# Changing a minibinder, side chain by side chain

Our target is a bacterial FAS1-like dehydratase domain-containing protein.

Target sequence: MADKSKEGKEFPSMVWDVERGKIRELVRAIGDFDPLWVDKEVAKKEGYKDCPAPPTFYTVPMMWCGSMPQVITELKINFAMILHGEEEYEYYQEIYPGDLIAGTPKVTRIEEKTSKSGRKMDMVTVEINYTNQRGEKVAKARSTLVERK

Starting binder sequence: GRRLRAEARVAVYRRGRVVRTITVPAELTLVDGNLRLRVRIDPDLIADDESIRILSARPVDEDGAARARLRREDYRRLLQ

Co-folded model of the target and the binder:
């Protein structure tokens, strides 16, 4: 059972650059060929100041920058039994190449549940509020991890 | 409506490599005028040694013409 005293625990802030090349790599990898992401003139005609990052860009920093491994380790979650349950994103404004994005992960809820088969499961919710280099809120991410026992 | 049914494309990883891509139900809503994407993944679809990454999401409609990308402003109009 996950340690419920860890509700409210914040983890070290993660800061990352929004890089044009990374945006191009992501959209190519997911097969999103909308010129909005790669052609500044198209983006400007649609009312953006540059090519914005796609909304799913936020998934890269959490997985590759170590936020979830830190949560898993601190809560002593069995890595082999982890399942993803729910992913939620709220978007407040676009981010662009050259922006510096900061986020602080926080464990907002720890629950124990029992499945239909009687197996106990721990559910851990992590929330990250993202701000840009001007201190403006740009997005919020909320992820639920499930550990089956 | 306030709530729009959607589908999300999800990459499934095993040991750092994509082993498949699946489509799962998703939901688009507005919260205080801001776009929210919610994706629920049935745990039975993902093996114990696999992880996931949400690639994209789009509304589902009867014609299957959900080509719109998650552009916050576009969906704000649809969800009002």
């Amino acid at each position: 059972m996950a340690d419920k005293s860890k509700e409210g625990k914040e983890f070290p802030s993660m800061v990352w650059d929004v890089e044009r090349g990374k945006i191009r790599e992501l959209v190519r990898a997911i097969g999103d060929f909308d010129p909005l992401w790669v052609d500044k003139e198209v983006a400007k005609k649609e009312g953006y100041k540059d090519c914005p990052a796609p909304p799913t860009f936020y998934t890269v920093p959490m997985m590759w920058c170590g936020s979830m491994p830190q949560v898993i380790t601190e809560l002593k979650i069995n890595f082999a039994m982890i399942l993803h349950g729910e992913e939620e994103y709220e978007y407040y404004q676009e981010i662009y190449p050259g922006d510096l994005i900061a986020g602080t992960p926080k464990v907002t809820r720890i629950e124990e549940k029992t499945s239909k088969s009687g197996r106990k499961m721990d559910m851990v919710t992590v929330e990250i509020n993202y701000t840009n280099q001007r201190g403006e809120k740009v997005a919020k991410a909320r992820s639920t991890l499930v550990e089956r026992k | 409506g306030r709530r729009l049914r959607a589908e999300a494309r999800v990459a499934v990883y095993r040991r750092g490599r994509v082993v498949r891509t699946i489509t799962v139900p998703a939901e688009l809503t507005l919260v205080d005028g801001n776009l929210r994407l919610r994706v629920r993944i049935d745990p039975d679809l993902i093996a114990d040694d696999e992880s996931i990454r949400i690639l994209s999401a789009r509304p589902v409609d009867e014609d299957g013409a959900a080509r719109a990308r998650l552009r916050r402003e576009d969906y704000r109009r649809l969800l009002q």

All structures and binding outcomes here are computed predictions, untested by experiment.

## The pairing strand and nearby loops

We begin with D48P, in a binder loop where the aspartate forms a salt bridge with target R148. This mutant is predicted to be neutral. Proline rests against target M81 and L83, which may offset the lost bridge. Only predicted improvements are carried forward, so the starting design remains the running best.

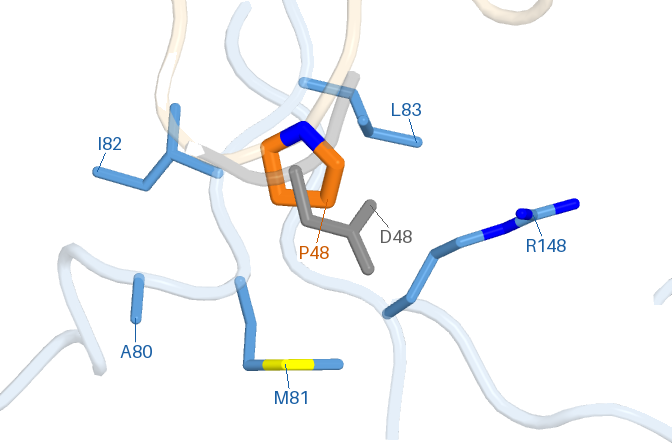
D48P near target M81, L83 and R148, with the old side chain gray, the new one orange and target residues blue. In every panel, a dashed line is a polar contact in that particular model; some don't hold up in repeat predictions, and the text doesn't count them.

Next comes L35N+R38L. Binder L35 lies against target Y91 and pairs with its backbone, while binder R38 forms salt bridges with target E86 and E88. The mutant is predicted to bind far more weakly. It cannot be placed reliably on the target, and we cannot divide the blame between the changes.

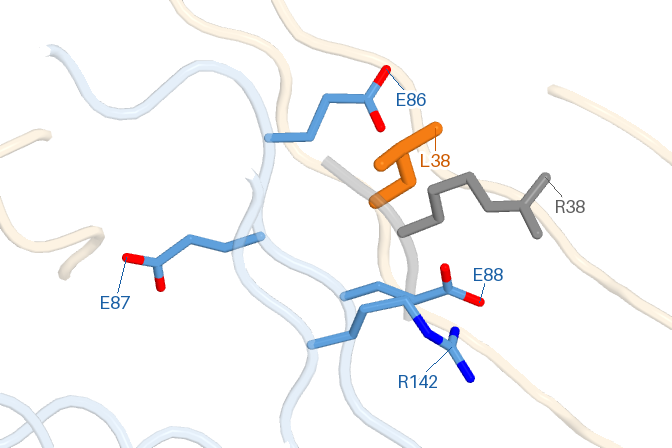
R38L beside target E86 and E88.

L35F+I41L changes two residues whose backbones hydrogen-bond to target Y91 and G85, respectively. It is expected to hurt badly. Both bonds survive, but phenylalanine loses leucine's packing against target Y91, suggesting that backbone pairing also needs a good side-chain fit.

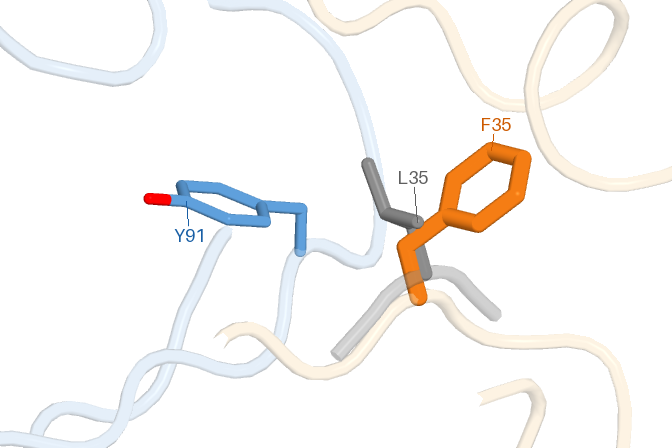
L35F beside target Y91.

Now take I41N alone, at the position paired with target G85. It is predicted to be strongly deleterious. No dependable binding arrangement emerges, perhaps because this end of the strand needs a nonpolar side chain to hold it in place.

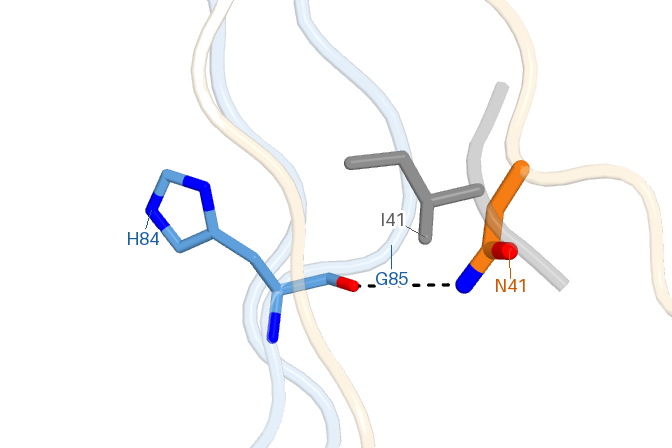
I41N near target H84 and G85.

I41T+D44Y changes that isoleucine again, along with a loop aspartate that grazes target R148. The pair is predicted to impair binding. Threonine hydrogen-bonds to the backbone of target H84 instead of pairing with G85, and tyrosine finds no lasting partner. Binder R71 and R72 also lose contacts, so the disturbance may spread.

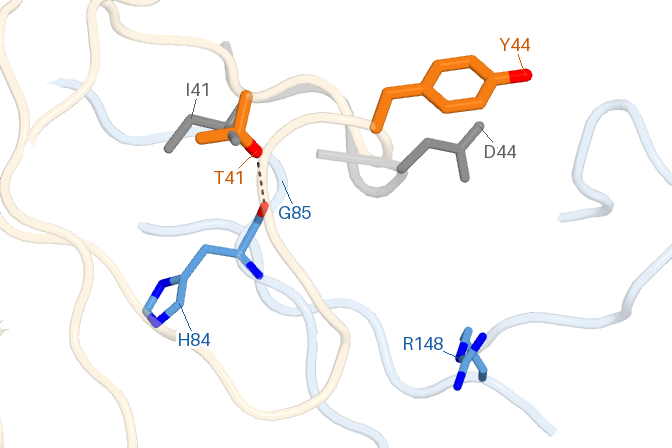
I41T+D44Y with target H84, G85 and R148.

In P43F+R71E, the original proline touches target L83, and the arginine touches target L36 and bridges to E46. We get much weaker predicted binding. With no reliable complex to inspect, ring bulk and repulsion from target E46 are both plausible causes.

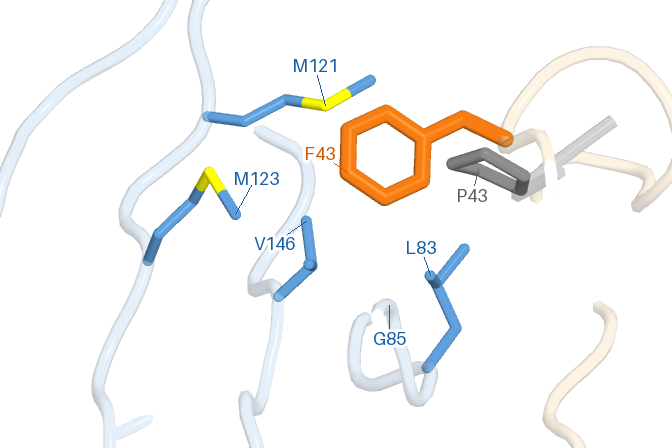
P43F near target L83, M121 and V146.

Consider N34R+R72L. Binder N34 contacts target Y92, while binder R72 lies on target Y91 and bridges to E94. Predicted binding is essentially unchanged. The new arginine bridges to target E90 and hydrogen-bonds to Y92, and leucine contacts target P55, Y91 and E94. Gains and losses may cancel.

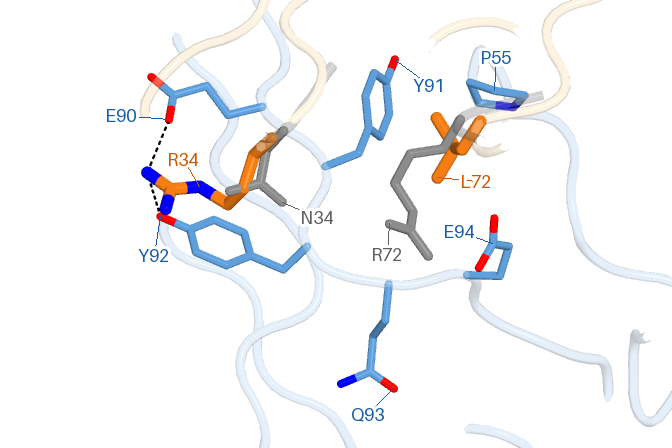
N34R+R72L with target P55, E90, Y91, Y92 and E94.

L55I sits on another binder strand, where leucine brushes target I30 and T56. This change is expected to hurt. Isoleucine brushes only I30, and binder R69 loses contact with target W37, but these small differences do not clearly explain the result.

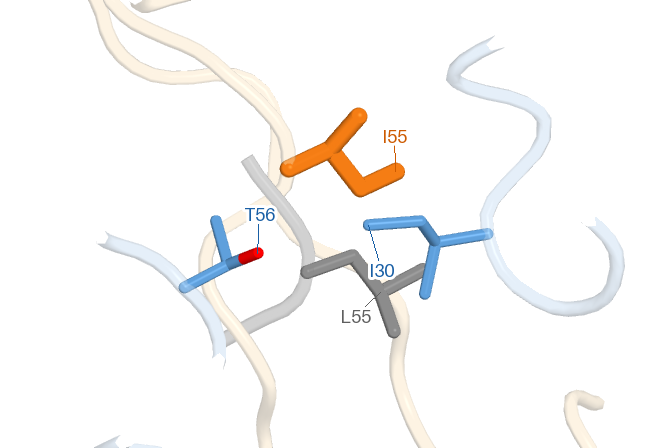
L55I near target I30 and T56.

## Along the target's acidic strand

Still working from the starting design, we come to R36W+L37Q. Binder R36 bridges to target E88 and E90, and binder L37 pairs with the backbone of target Y89. The mutant is predicted to impair binding severely. It has no convincing bound position, which could reflect the lost charge, the lost hydrophobic side chain or both.

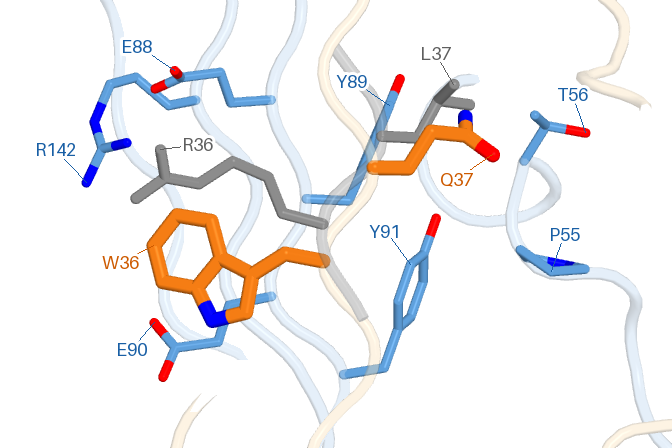
R36W+L37Q with target E88, Y89, E90 and Y91.

R36N replaces only that arginine, the partner of target E88 and E90. It is predicted to bind more weakly. Asparagine hydrogen-bonds to E88, but both salt bridges disappear, so positive charge probably matters here.

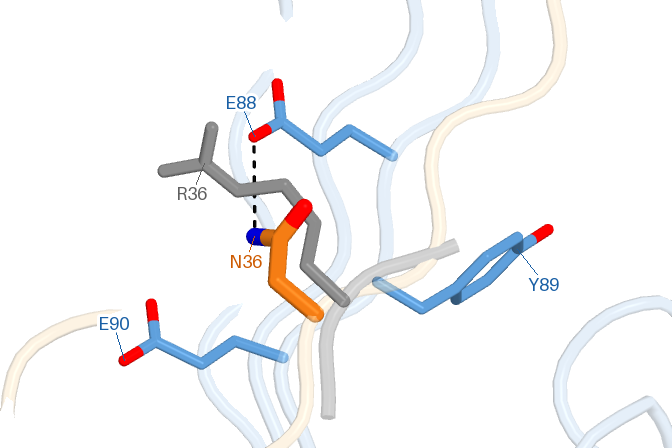
R36N beside target E88 and E90.

What about R38Y+S51L? The arginine bridges to target E86 and E88, and the serine hardly reaches target H84. The combination is predicted to be neutral. Tyrosine lies against both glutamates and hydrogen-bonds to E86, while leucine meets H84. Together they may compensate for the missing charge.

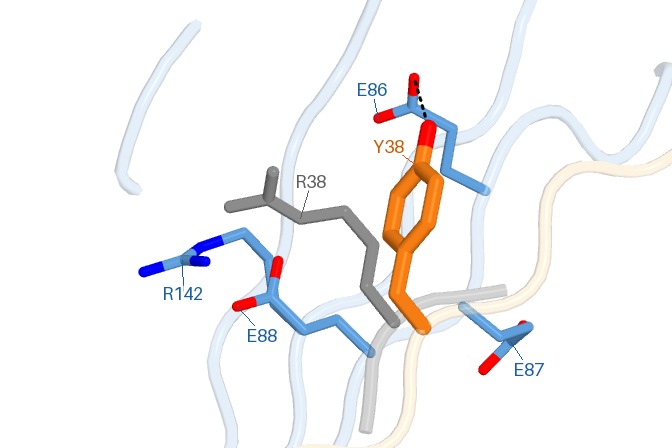
R38Y facing target E86 and E88.

R38E+D48S changes the same arginine and the aspartate that bridges to target R148. It is expected to hurt greatly. Glutamate now sits close to target E86 and E88, and serine hydrogen-bonds to the backbone of target A80. Charge repulsion is the likelier cause, since D48P gives up the R148 bridge without a predicted penalty.

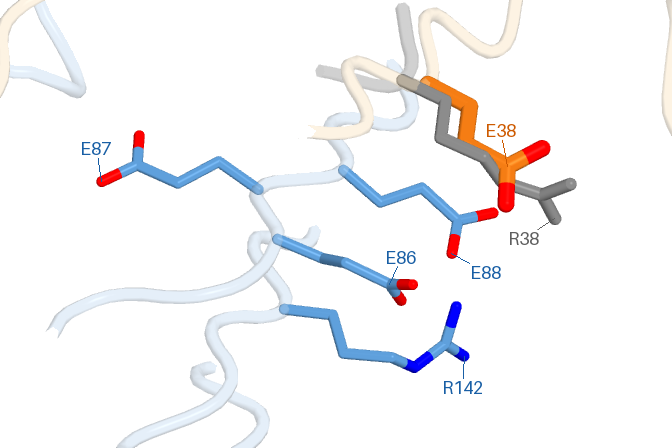
R38E facing target E86 and E88.

In I41T+A47I, the original isoleucine pairs with target G85 and the alanine skims target L83. The mutant is predicted to be deleterious. Threonine keeps the pairing and adds hydrogen bonds to the target backbone at H84 and G85, while binder I47 makes no stable contact. Polar bonds seem a poor substitute for nonpolar bulk at 41.

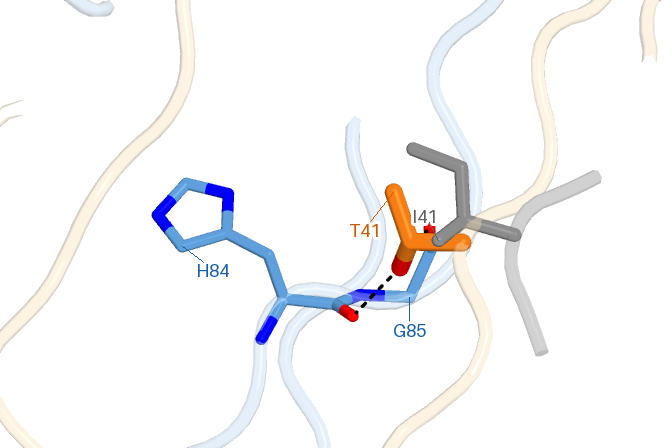
I41T beside target H84 and G85.

L35H changes just the leucine that packs and pairs with target Y91. This mutant is predicted to bind far more weakly. Histidine retains both interactions, so the contacts offer no explanation. Given the asparagine and phenylalanine mutants, the site may prefer leucine's aliphatic shape.

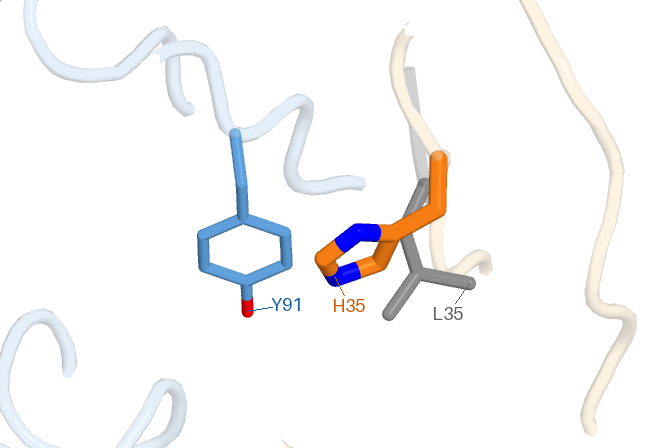
L35H beside target Y91.

L37R+I54G alters the backbone partner of target Y89 and an isoleucine resting on target E87. It is predicted to be highly deleterious. No trustworthy complex results. Removing two hydrophobic side chains, and putting flexible glycine in a strand, may undermine the binder's sheet.

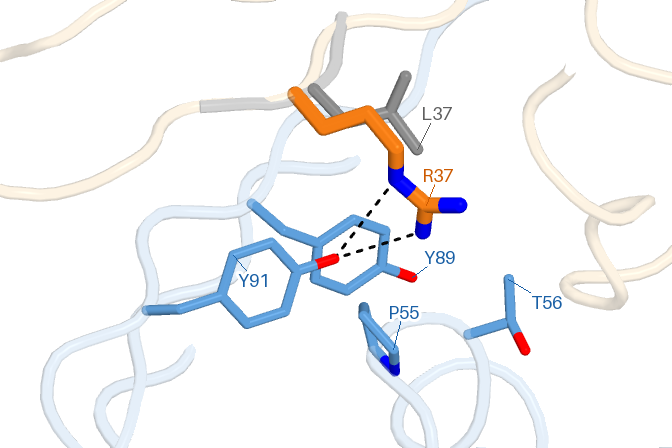
L37R near target P55, T56, Y89 and Y91.

## The sheet and its flanking loop and helix

Now V39I+E73R. The valine pairs with the backbone of target E87, and the glutamate, in the binder's helix, has no regular target partner. This mutant is predicted to improve binding and becomes the running best. Isoleucine keeps the pairing, while arginine contacts target Y48 and hydrogen-bonds to the backbone of E46 and G47. Binder D44 also gains hydrogen bonds to target S115 and S117. Arginine plausibly suits this acidic surface, but neither change is tested alone.

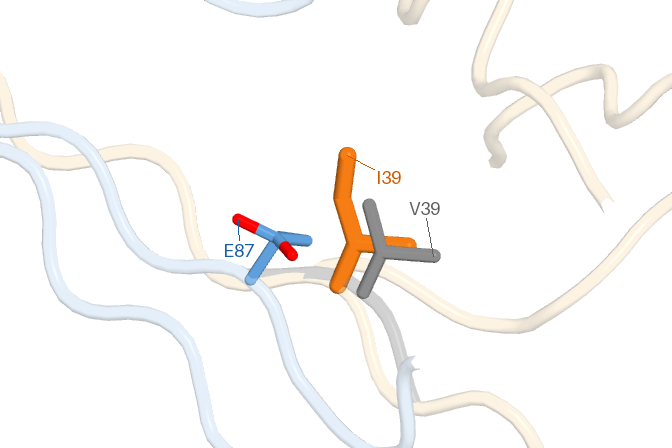
V39I beside target E87.

On that background comes I41M+L55K. Binder I41 pairs with target G85, and binder L55 now touches target I30 and makes a backbone hydrogen bond to T56. The pair is expected to make little difference and is not kept. Those contacts persist and methionine adds packing against G85, though binder D42 loses a bridge to target K116. This fits a nonpolar preference at 41.

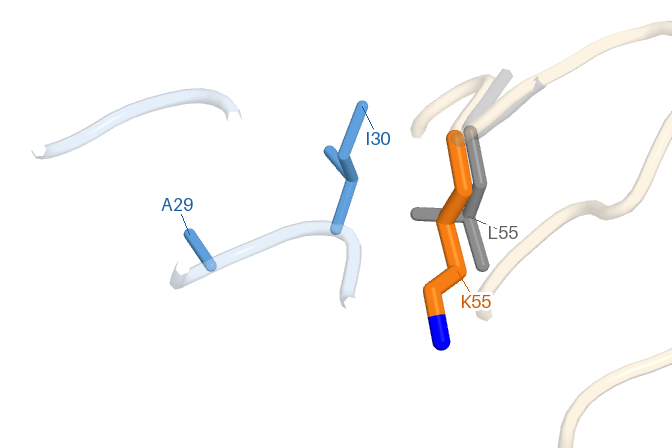
L55K near target A29 and I30.

I52T+L70F changes an isoleucine lying against target L83 and H84, and a loop leucine against target P55. The mutant is predicted to bind more tightly, making it the running best. Threonine only grazes its neighbours, while phenylalanine stays on P55. Aromatic rings often stack well on proline, but the contacts do not establish which change helps.

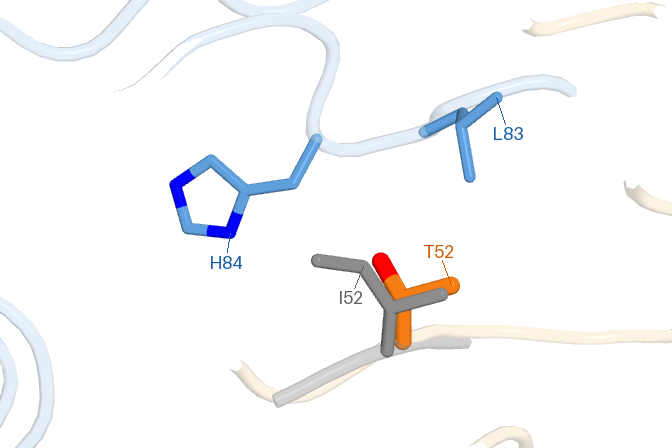
I52T beside target L83 and H84.

R69S replaces a loop arginine that leans on target D34. It is predicted to be beneficial, and it is carried forward. Serine keeps that contact and adds a hydrogen bond to D34. Binder F70 gains target T56 and binder R53 gains target P61. Binder R58 takes over from R9 in bonding to the backbone of target I30, while binder L55 loses its earlier contacts. The smaller side chain may let this flank settle differently.

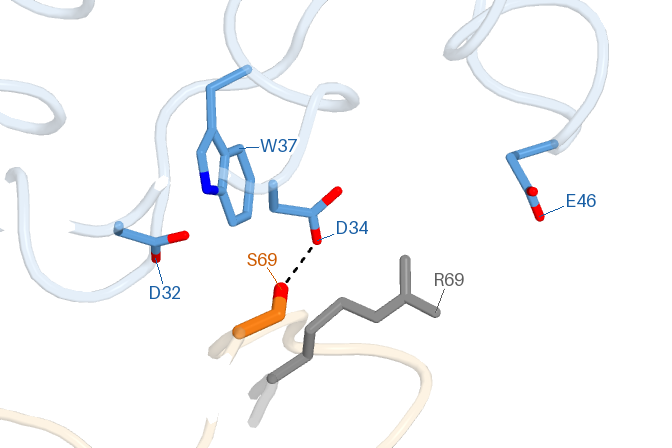
R69S near target D32, D34 and W37.

## The interface as a whole

The best design overall carries V39I+I52T+R69S+L70F+E73R and is predicted to bind far more tightly than the starting one.

Final binder sequence: GRRLRAEARVAVYRRGRVVRTITVPAELTLVDGNLRLRIRIDPDLIADDESTRILSARPVDEDGAARASFRRRDYRRLLQ

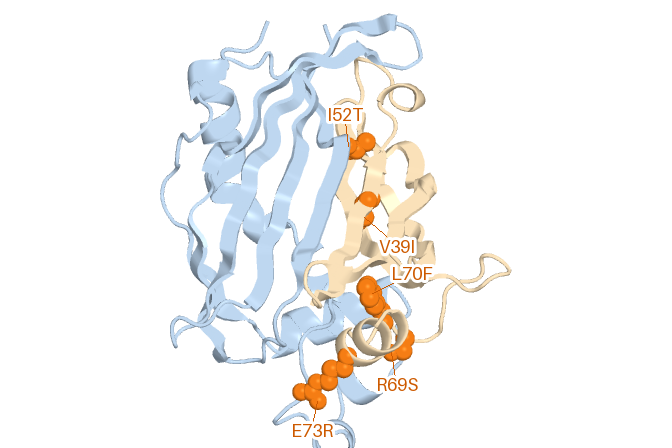
The final complex, with the target pale blue, the binder pale orange and side chains that differ from the start as orange spheres.

So what does this target want? The predictions favor a binder strand whose positions 35, 37, 39 and 41 pair with the backbones of target Y91, Y89, E87 and G85. These positions do best with nonpolar side chains: leucine at 35 and probably 37, isoleucine or valine at 39, and isoleucine or methionine at 41. Between them, binder arginines 36, 38 and 40 meet the target's glutamates, although tyrosine at 38 is tolerated alongside S51L.

On the flank, the predictions favor serine at binder 69, facing target D34. They also favor phenylalanine at 70 together with threonine at 52, and arginine at 73 together with isoleucine at 39. They argue against a ring at 35, a small polar residue at 41, isoleucine at 55, loss of the charge at 36 and, less certainly, acidic residues at 38 or 71, where the binder faces the target's own negative charges.